How does a small helical protein grip a surface that mixes greasy side chains with charged ones? The site on odorant-binding protein 5, from mosquitoes (Culicidae), sets methionine, isoleucine and valine among lysine, glutamate and glutamine. A binder must cover the nonpolar groups without stranding the polar ones. Every statement about binding here rests on computed structures and outcomes, with no experiment behind it.

The target sequence: MSWKARNVKRIFPFRRCLWIGSLLLLGTVRGPTPTEGKATVEQMMKSGEMIRSVCLGKTKVSEELANGLRESKFADVKELKCYVNCVMEMMQTMKKGKLNYDASVKQIDTIMPDELAGPMRAALDICRNAADGIKNNCEAAYAMLQCLSKNNPKFIFP

The starting 63-residue minibinder: DDDDDDDDSVRMMMMQLLMRLLKMLKKDGDDPEEFEKLLKLLKNDPGLREFYPKVKAIYASMQ

Predicted structure:
Amino acid sequence: MSWKARNVKRIFPFRRCLWIGSLLLLGTVRGPTPTEGKATVEQMMKSGEMIRSVCLGKTKVSEELANGLRESKFADVKELKCYVNCVMEMMQTMKKGKLNYDASVKQIDTIMPDELAGPMRAALDICRNAADGIKNNCEAAYAMLQCLSKNNPKFIFP
Amino acid sequence: DDDDDDDDSVRMMMMQLLMRLLKMLKKDGDDPEEFEKLLKLLKNDPGLREFYPKVKAIYASMQ
């Protein structure tokens, strides 16, 4: 089992300087946390894991196909498209095949860290109409996913 | 009653998500294995463990 060697690559700029003891700065304004209510990356991943577990079970799609979405492998498989719809409905991004823009922005601002939230919001704006005219809910969600993946270089999906 | 808005907002979102997941499991499912997988995720994660007793009680009360 690989240990968490990947985490050592995430460098906090504050760590590259010489540390001089501990400073007790009470009430200091930091400005780098403008997103009130934003979850950490870990909290976002936990919510995604719960959604993934339930949606894999509901749709019976293979984990291999679901994992392929992270590599832009958009297989033409009905169970995969309905897995995407299940995930997006749980995230309140899609409802009955239509983008719920206000709910999507609220979810993004609540659960996604800033470095991921900004690009996702920008992609939502570009993709606002990507599901228009598609009657099948699974197909509509799948079209939305592909648009978001294309327009967000930091796109992630459970 | 507005203290710690960051944690309260995330906690509320998590509980709302869990409620949606439970409704889906009850509506579509007679698959208790999926519910047990969800319970294991809650119980085994320090950040999610606080939701375990409430989720278990709510699911048991759902018809």

The binder's first helix lies across the target's Ser47, Met50, Ile51, Val54 and Met90, while its second helix and the following loop run past Gly57, Met50 and Lys46. Each round alters the current lead, initially this design, and is compared with it.

Round 1 tries L41N in the second helix, where Leu41 rests against the target's Glu49 and Met50. Computed binding goes down sharply, and the swap is dropped. No reliable bound arrangement emerges, so new contacts cannot be read. A short, polar amide is probably a poor cover for methionine.

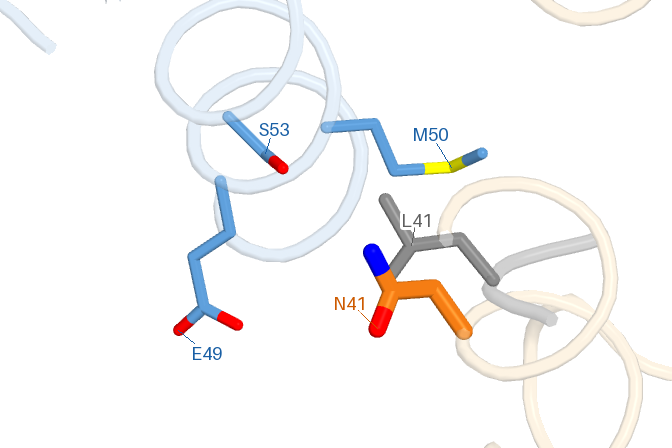
L41N beside the target's Glu49, Met50 and Ser53, with the old side chain gray, the new one orange and target residues blue. Here and below, any dashes link polar atoms that lie close in one sampled model; the description keeps to bonds found in a majority of the models.

Round 2 combines D6T, L21Y, D28E and E34A. The binder's Asp6 has no steady partner, Leu21 touches the target's Met50, Val54 and Met90, Asp28 forms a salt bridge with its Lys58, and Glu34 meets its Gly57. Computed binding goes far down, with no dependable placement. A bulky tyrosine may crowd the nonpolar patch, but no single swap can be blamed.

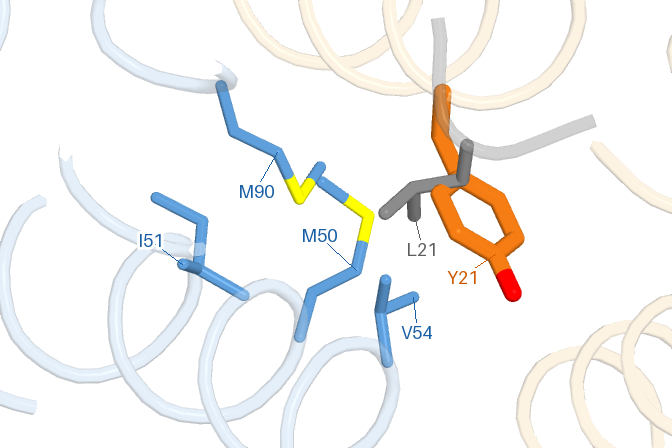
L21Y among the target's Met50, Ile51, Val54 and Met90.

In round 3, G47E replaces a loop glycine that only grazes the target's Lys46. Computed binding goes up by a large margin, and this becomes the current lead. Glu47 forms a salt bridge with Lys46, which likely outweighs its closeness to the target's like-charged Glu42. Elsewhere, the binder's Leu21 gains the target's Ile51, and Met13 loses its Thr110.

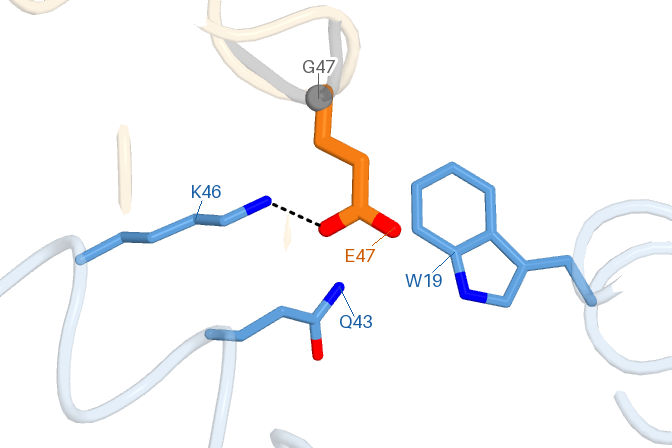
G47E with the target's Trp19, Gln43 and Lys46.

Round 4 tests L17M in the first helix, where Leu17 contacts the target's Ser47 and Ile51. Computed binding goes down, so leucine stays. Methionine keeps the same partners, and the binder's Leu42 and Leu48 even gain contact with the target's Met50. The contacts do not explain the loss.

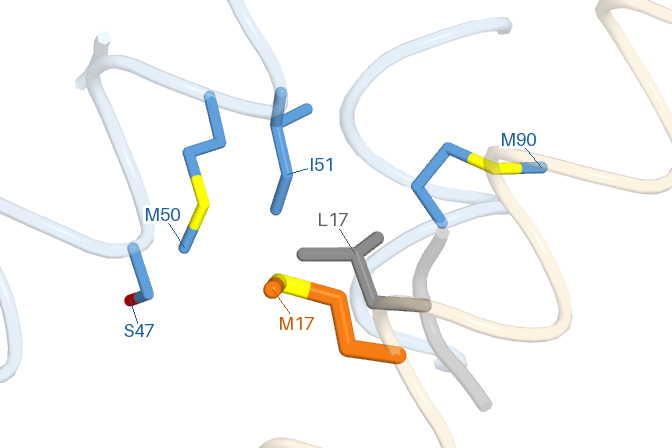
L17M near the target's Ser47, Met50, Ile51 and Met90.

Round 5 brings D3W, V10Y, R20Y and E47F. The binder's Asp3 has no steady contact, and Val10 brushes the target's Gly37 to Ala39 and Gln43. Arg20 lies against the target's Met90 and Gln92, hydrogen bonding to the former's backbone and to the latter, while Glu47 pairs with Lys46. Computed binding goes down steeply, and the docking is uncertain. Replacing both charged residues with aromatic rings is a plausible cause, though not an isolated one.

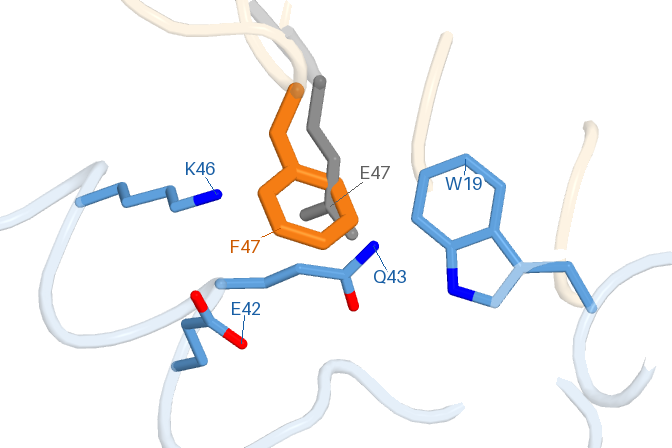
E47F with the target's Trp19, Glu42, Gln43 and Lys46.

Round 6 makes D2N, L17E, L21F and L41M. The binder's Asp2 has no steady partner. Leu17 touches the target's Ser47 and Ile51, Leu21 its Met50, Ile51, Val54 and Met90, and Leu41 its Met50. Computed binding again goes far down, without a trustworthy complex. Burying a carboxylate at 17 could be costly, as could fitting a ring at 21.

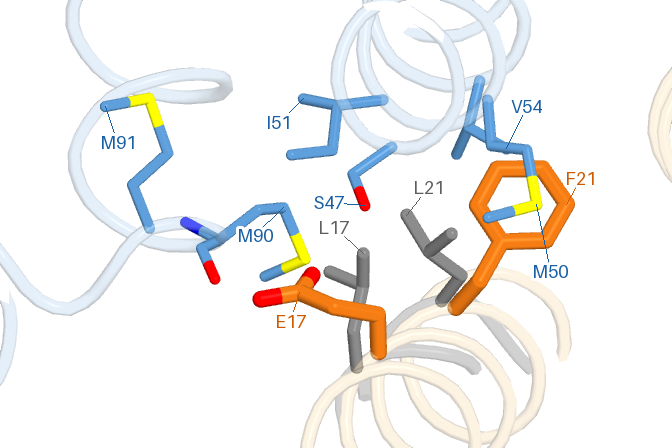
L17E and L21F facing the target's Ser47, Met50, Ile51, Val54 and Met90.

Round 7 tries M14F, at a first-helix methionine that leans on the target's Met50. Computed binding goes up, making this the current lead. Phe14 reaches the target's Gln43 and Lys46 as well as Met50, so the broad ring probably covers their carbon-rich stems better. The binder's Glu47 also gains a hydrogen bond to Gln43 and is no longer close to Glu42, although Leu21 loses Ile51.

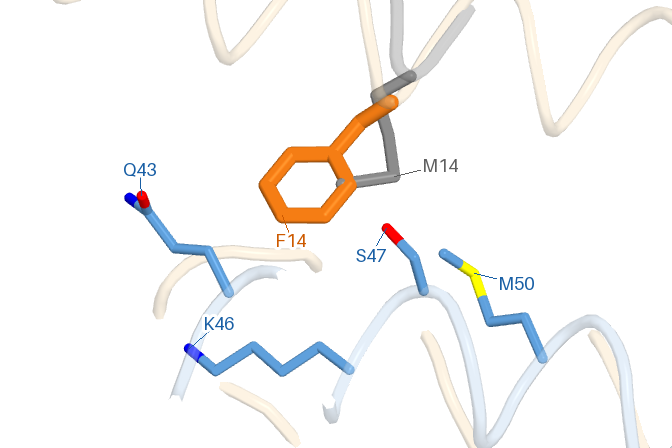
M14F with the target's Gln43, Lys46, Ser47 and Met50.

In round 8, R20E reverses the charge of the arginine that hydrogen bonds to the target's Met90 backbone and Gln92. Computed binding goes down heavily, and the variant finds no convincing placement. Arginine can donate hydrogen bonds to a backbone carbonyl, whereas a carboxylate cannot, which may account for the loss.

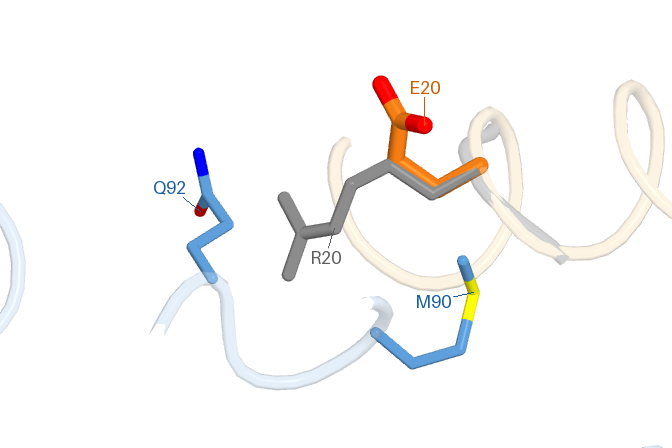
R20E beside the target's Met90 and Gln92.

Round 9 makes D2E in the binder's acidic tail, where Asp2 has no lasting contact. Computed binding is about the same, and the current lead stands. Glu2 finds no steady partner either.

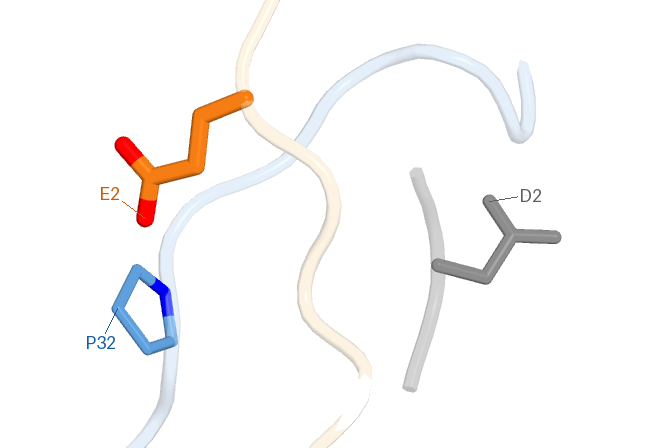
D2E with the target's Pro32.

Round 10 tests D6R. In the current lead, Asp6 lies along the target's Thr35, Glu36 and Gly37 and hydrogen bonds to the Gly37 backbone. Computed binding holds level, so the swap is not kept. Arg6 merely skims the target's Pro34, Gly37 and Lys38, suggesting that the aspartate's contacts contribute little.

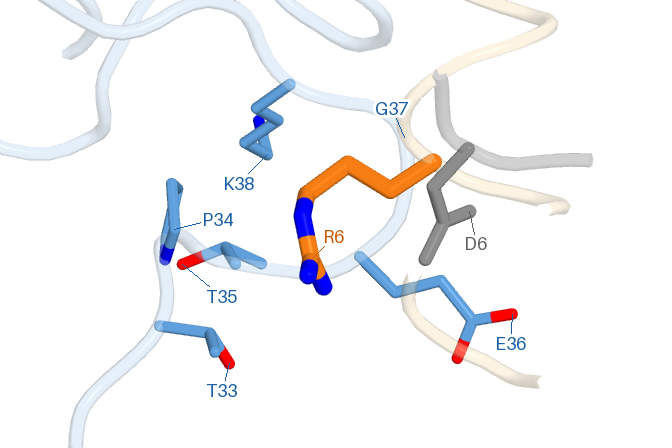
D6R along the target's stretch from Thr33 to Lys38.

Round 11 tries R20K, keeping the positive charge on the residue that engages the target's Met90 and Gln92. Computed binding goes down a long way, and arginine stays. Lys20 still touches Gln92, but the hydrogen bonds and the Met90 contact are gone. Since glutamate also fares badly, the position seems to need arginine's flat guanidinium group, with its reach and spread of donors.

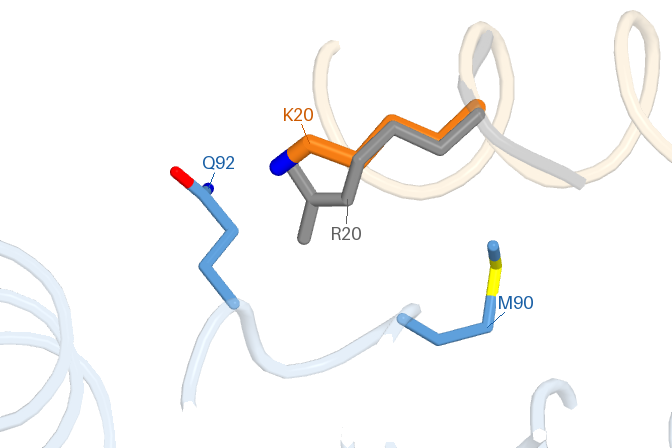
R20K beside the target's Met90 and Gln92.

Round 12 combines D2E, D6M, L25I and E34L. The binder's Asp2 is free, Asp6 lies on the target's Thr35 to Gly37, Leu25 touches its Val54, and Glu34 its Gly57. Computed binding goes up, and all four swaps enter the current lead. Leu34 now covers the target's Val54, Gly57 and Lys58, while Ile25 keeps Val54 and adds a backbone hydrogen bond to Lys58. Glu2 remains free, Met6 just grazes the target's Gln43, and Asp7 takes up the bond to the Gly37 backbone. Better nonpolar cover around Val54 is a reasonable explanation, but the credit cannot be divided.

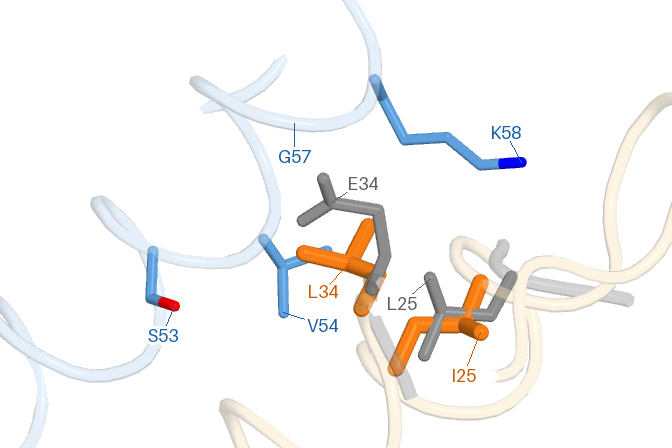
E34L and L25I with the target's Ser53, Val54, Gly57 and Lys58.

Round 13 makes M6E, D8E, I25L and E47G. The binder's Met6 brushes the target's Gln43, Asp8 has no steady contact, Ile25 meets its Val54 and Lys58, and Glu47 bonds to its Gln43 and Lys46. Computed binding goes down sharply, and the variant is discarded. The binder shifts, and although Glu6 hydrogen bonds to the target's Thr35 backbone, the bonds from positions 7, 25 and 47 disappear. Given round 3, losing Glu47 is the likeliest contributor.

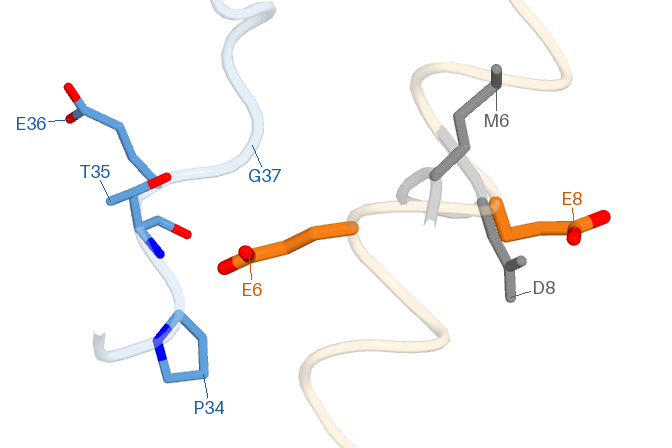
M6E and D8E near the target's Pro34, Thr35, Glu36 and Gly37.

Round 14 tests L41K, where Leu41 rests on the target's Met50. Computed binding is essentially unchanged, and leucine is retained. Lys41 touches Met50 and also the target's Ser53. Its long carbon stem can probably stand in for leucine, as the short asparagine could not in the starting design.

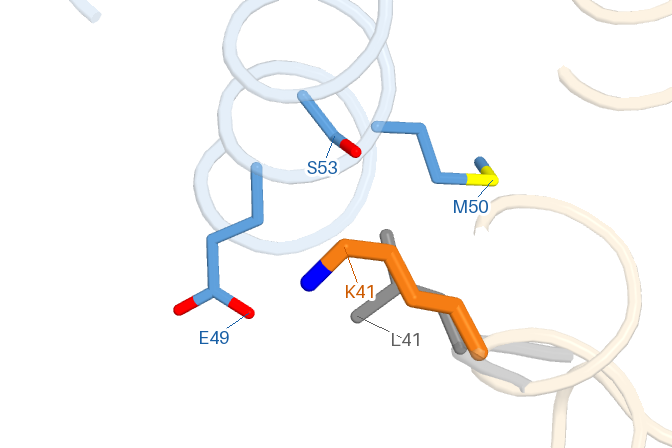
L41K beside the target's Glu49, Met50 and Ser53.

In round 15, D3S removes a tail charge that has no steady partner. Computed binding stays about where it is, as does the current lead. Ser3 likewise makes no lasting contact.

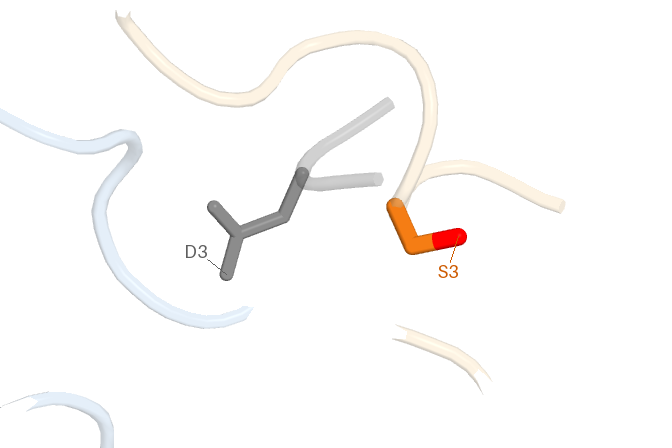
D3S, with no target residue close enough to draw.

Round 16 brings D3V, D7S, F35A and L41M. The binder's Asp3 and Phe35 have no steady target contact, Asp7 hydrogen bonds to the target's Gly37 backbone, and Leu41 touches its Met50. Computed binding shows no real change, and none is kept. Ser7 touches Gly37 without the bond, while Met41 spans the target's Glu49, Met50 and Ser53, again consistent with a long carbon chain sufficing at 41.

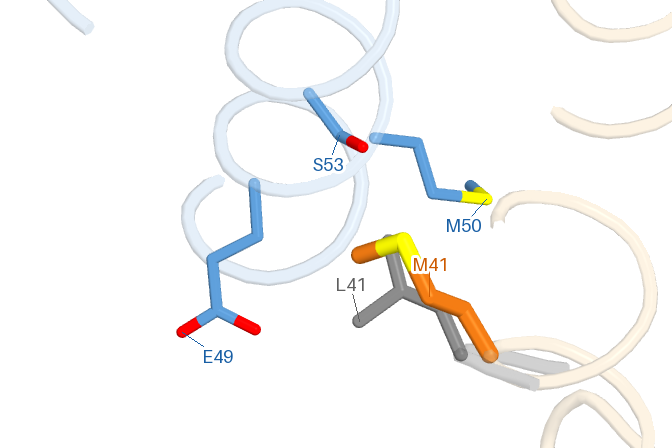
L41M beside the target's Glu49, Met50 and Ser53.

Round 17 tries D7S alone, replacing the aspartate bonded to the target's Gly37 backbone. Computed binding holds steady, and Asp7 remains. Ser7 scarcely reaches Gly37, so this hydrogen bond appears dispensable.

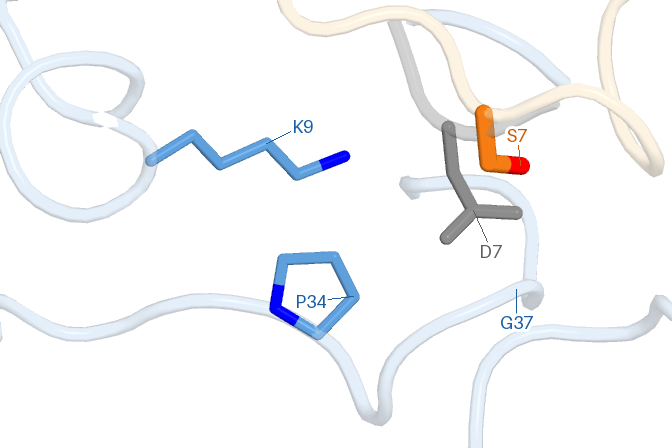
D7S with the target's Lys9, Pro34 and Gly37.

Round 18 makes S9R near the start of the first helix, where Ser9 touches the target's Gly37. Computed binding is about the same, so serine stays. Arg9 adds contact with the target's Ile111 and a hydrogen bond to its Thr110 backbone. These bring no evident benefit, perhaps because ordering a flexible side chain offsets them.

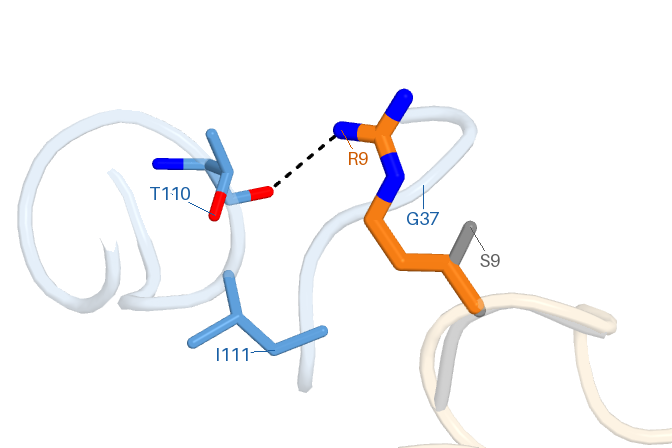
S9R with the target's Gly37, Thr110 and Ile111.

The best design overall comes from round 12 and carries D2E, D6M, M14F, L25I, E34L and G47E. Its predicted binding is far better than the start's, with a confidently modelled interface.

Its sequence: DEDDDMDDSVRMMFMQLLMRLLKMIKKDGDDPELFEKLLKLLKNDPELREFYPKVKAIYASMQ

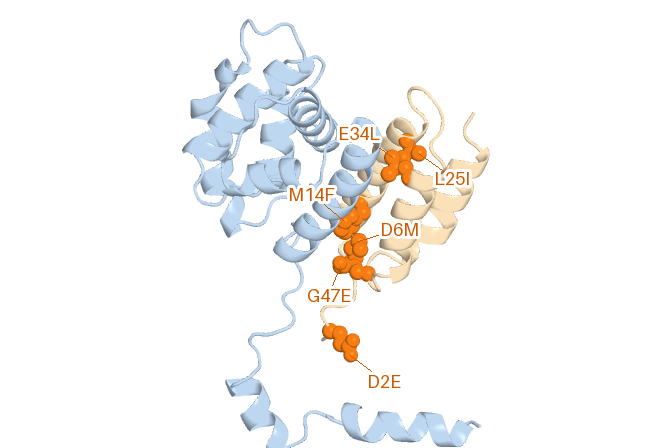
The final complex, with the target pale blue, the binder pale orange and side chains that differ from the start as orange spheres.

The predictions favor a nonpolar center flanked by specific polar contacts. The binder's Leu17, Leu18, Leu21 and Met24 cover the target's patch around Met50, Ile51, Val54 and Met90, and Phe14 extends that cover toward Gln43 and Lys46. Ile25 and Leu34 suit the Val54 end, though they are supported only as part of a group. Position 41 accepts leucine, lysine or methionine against Met50. On the flanks, the predictions favor arginine at 20 for the target's Met90 backbone and Gln92, and glutamate at 47 for its Lys46 and Gln43.

They argue against lysine or glutamate at 20, glycine at 47, asparagine at 41 and methionine at 17. Aromatic rings at 21 and a charge at 17 are suspect, but appear only alongside other swaps. Single changes at the binder's positions 2 to 9, even those that make or break a hydrogen bond, leave predicted binding much as it is.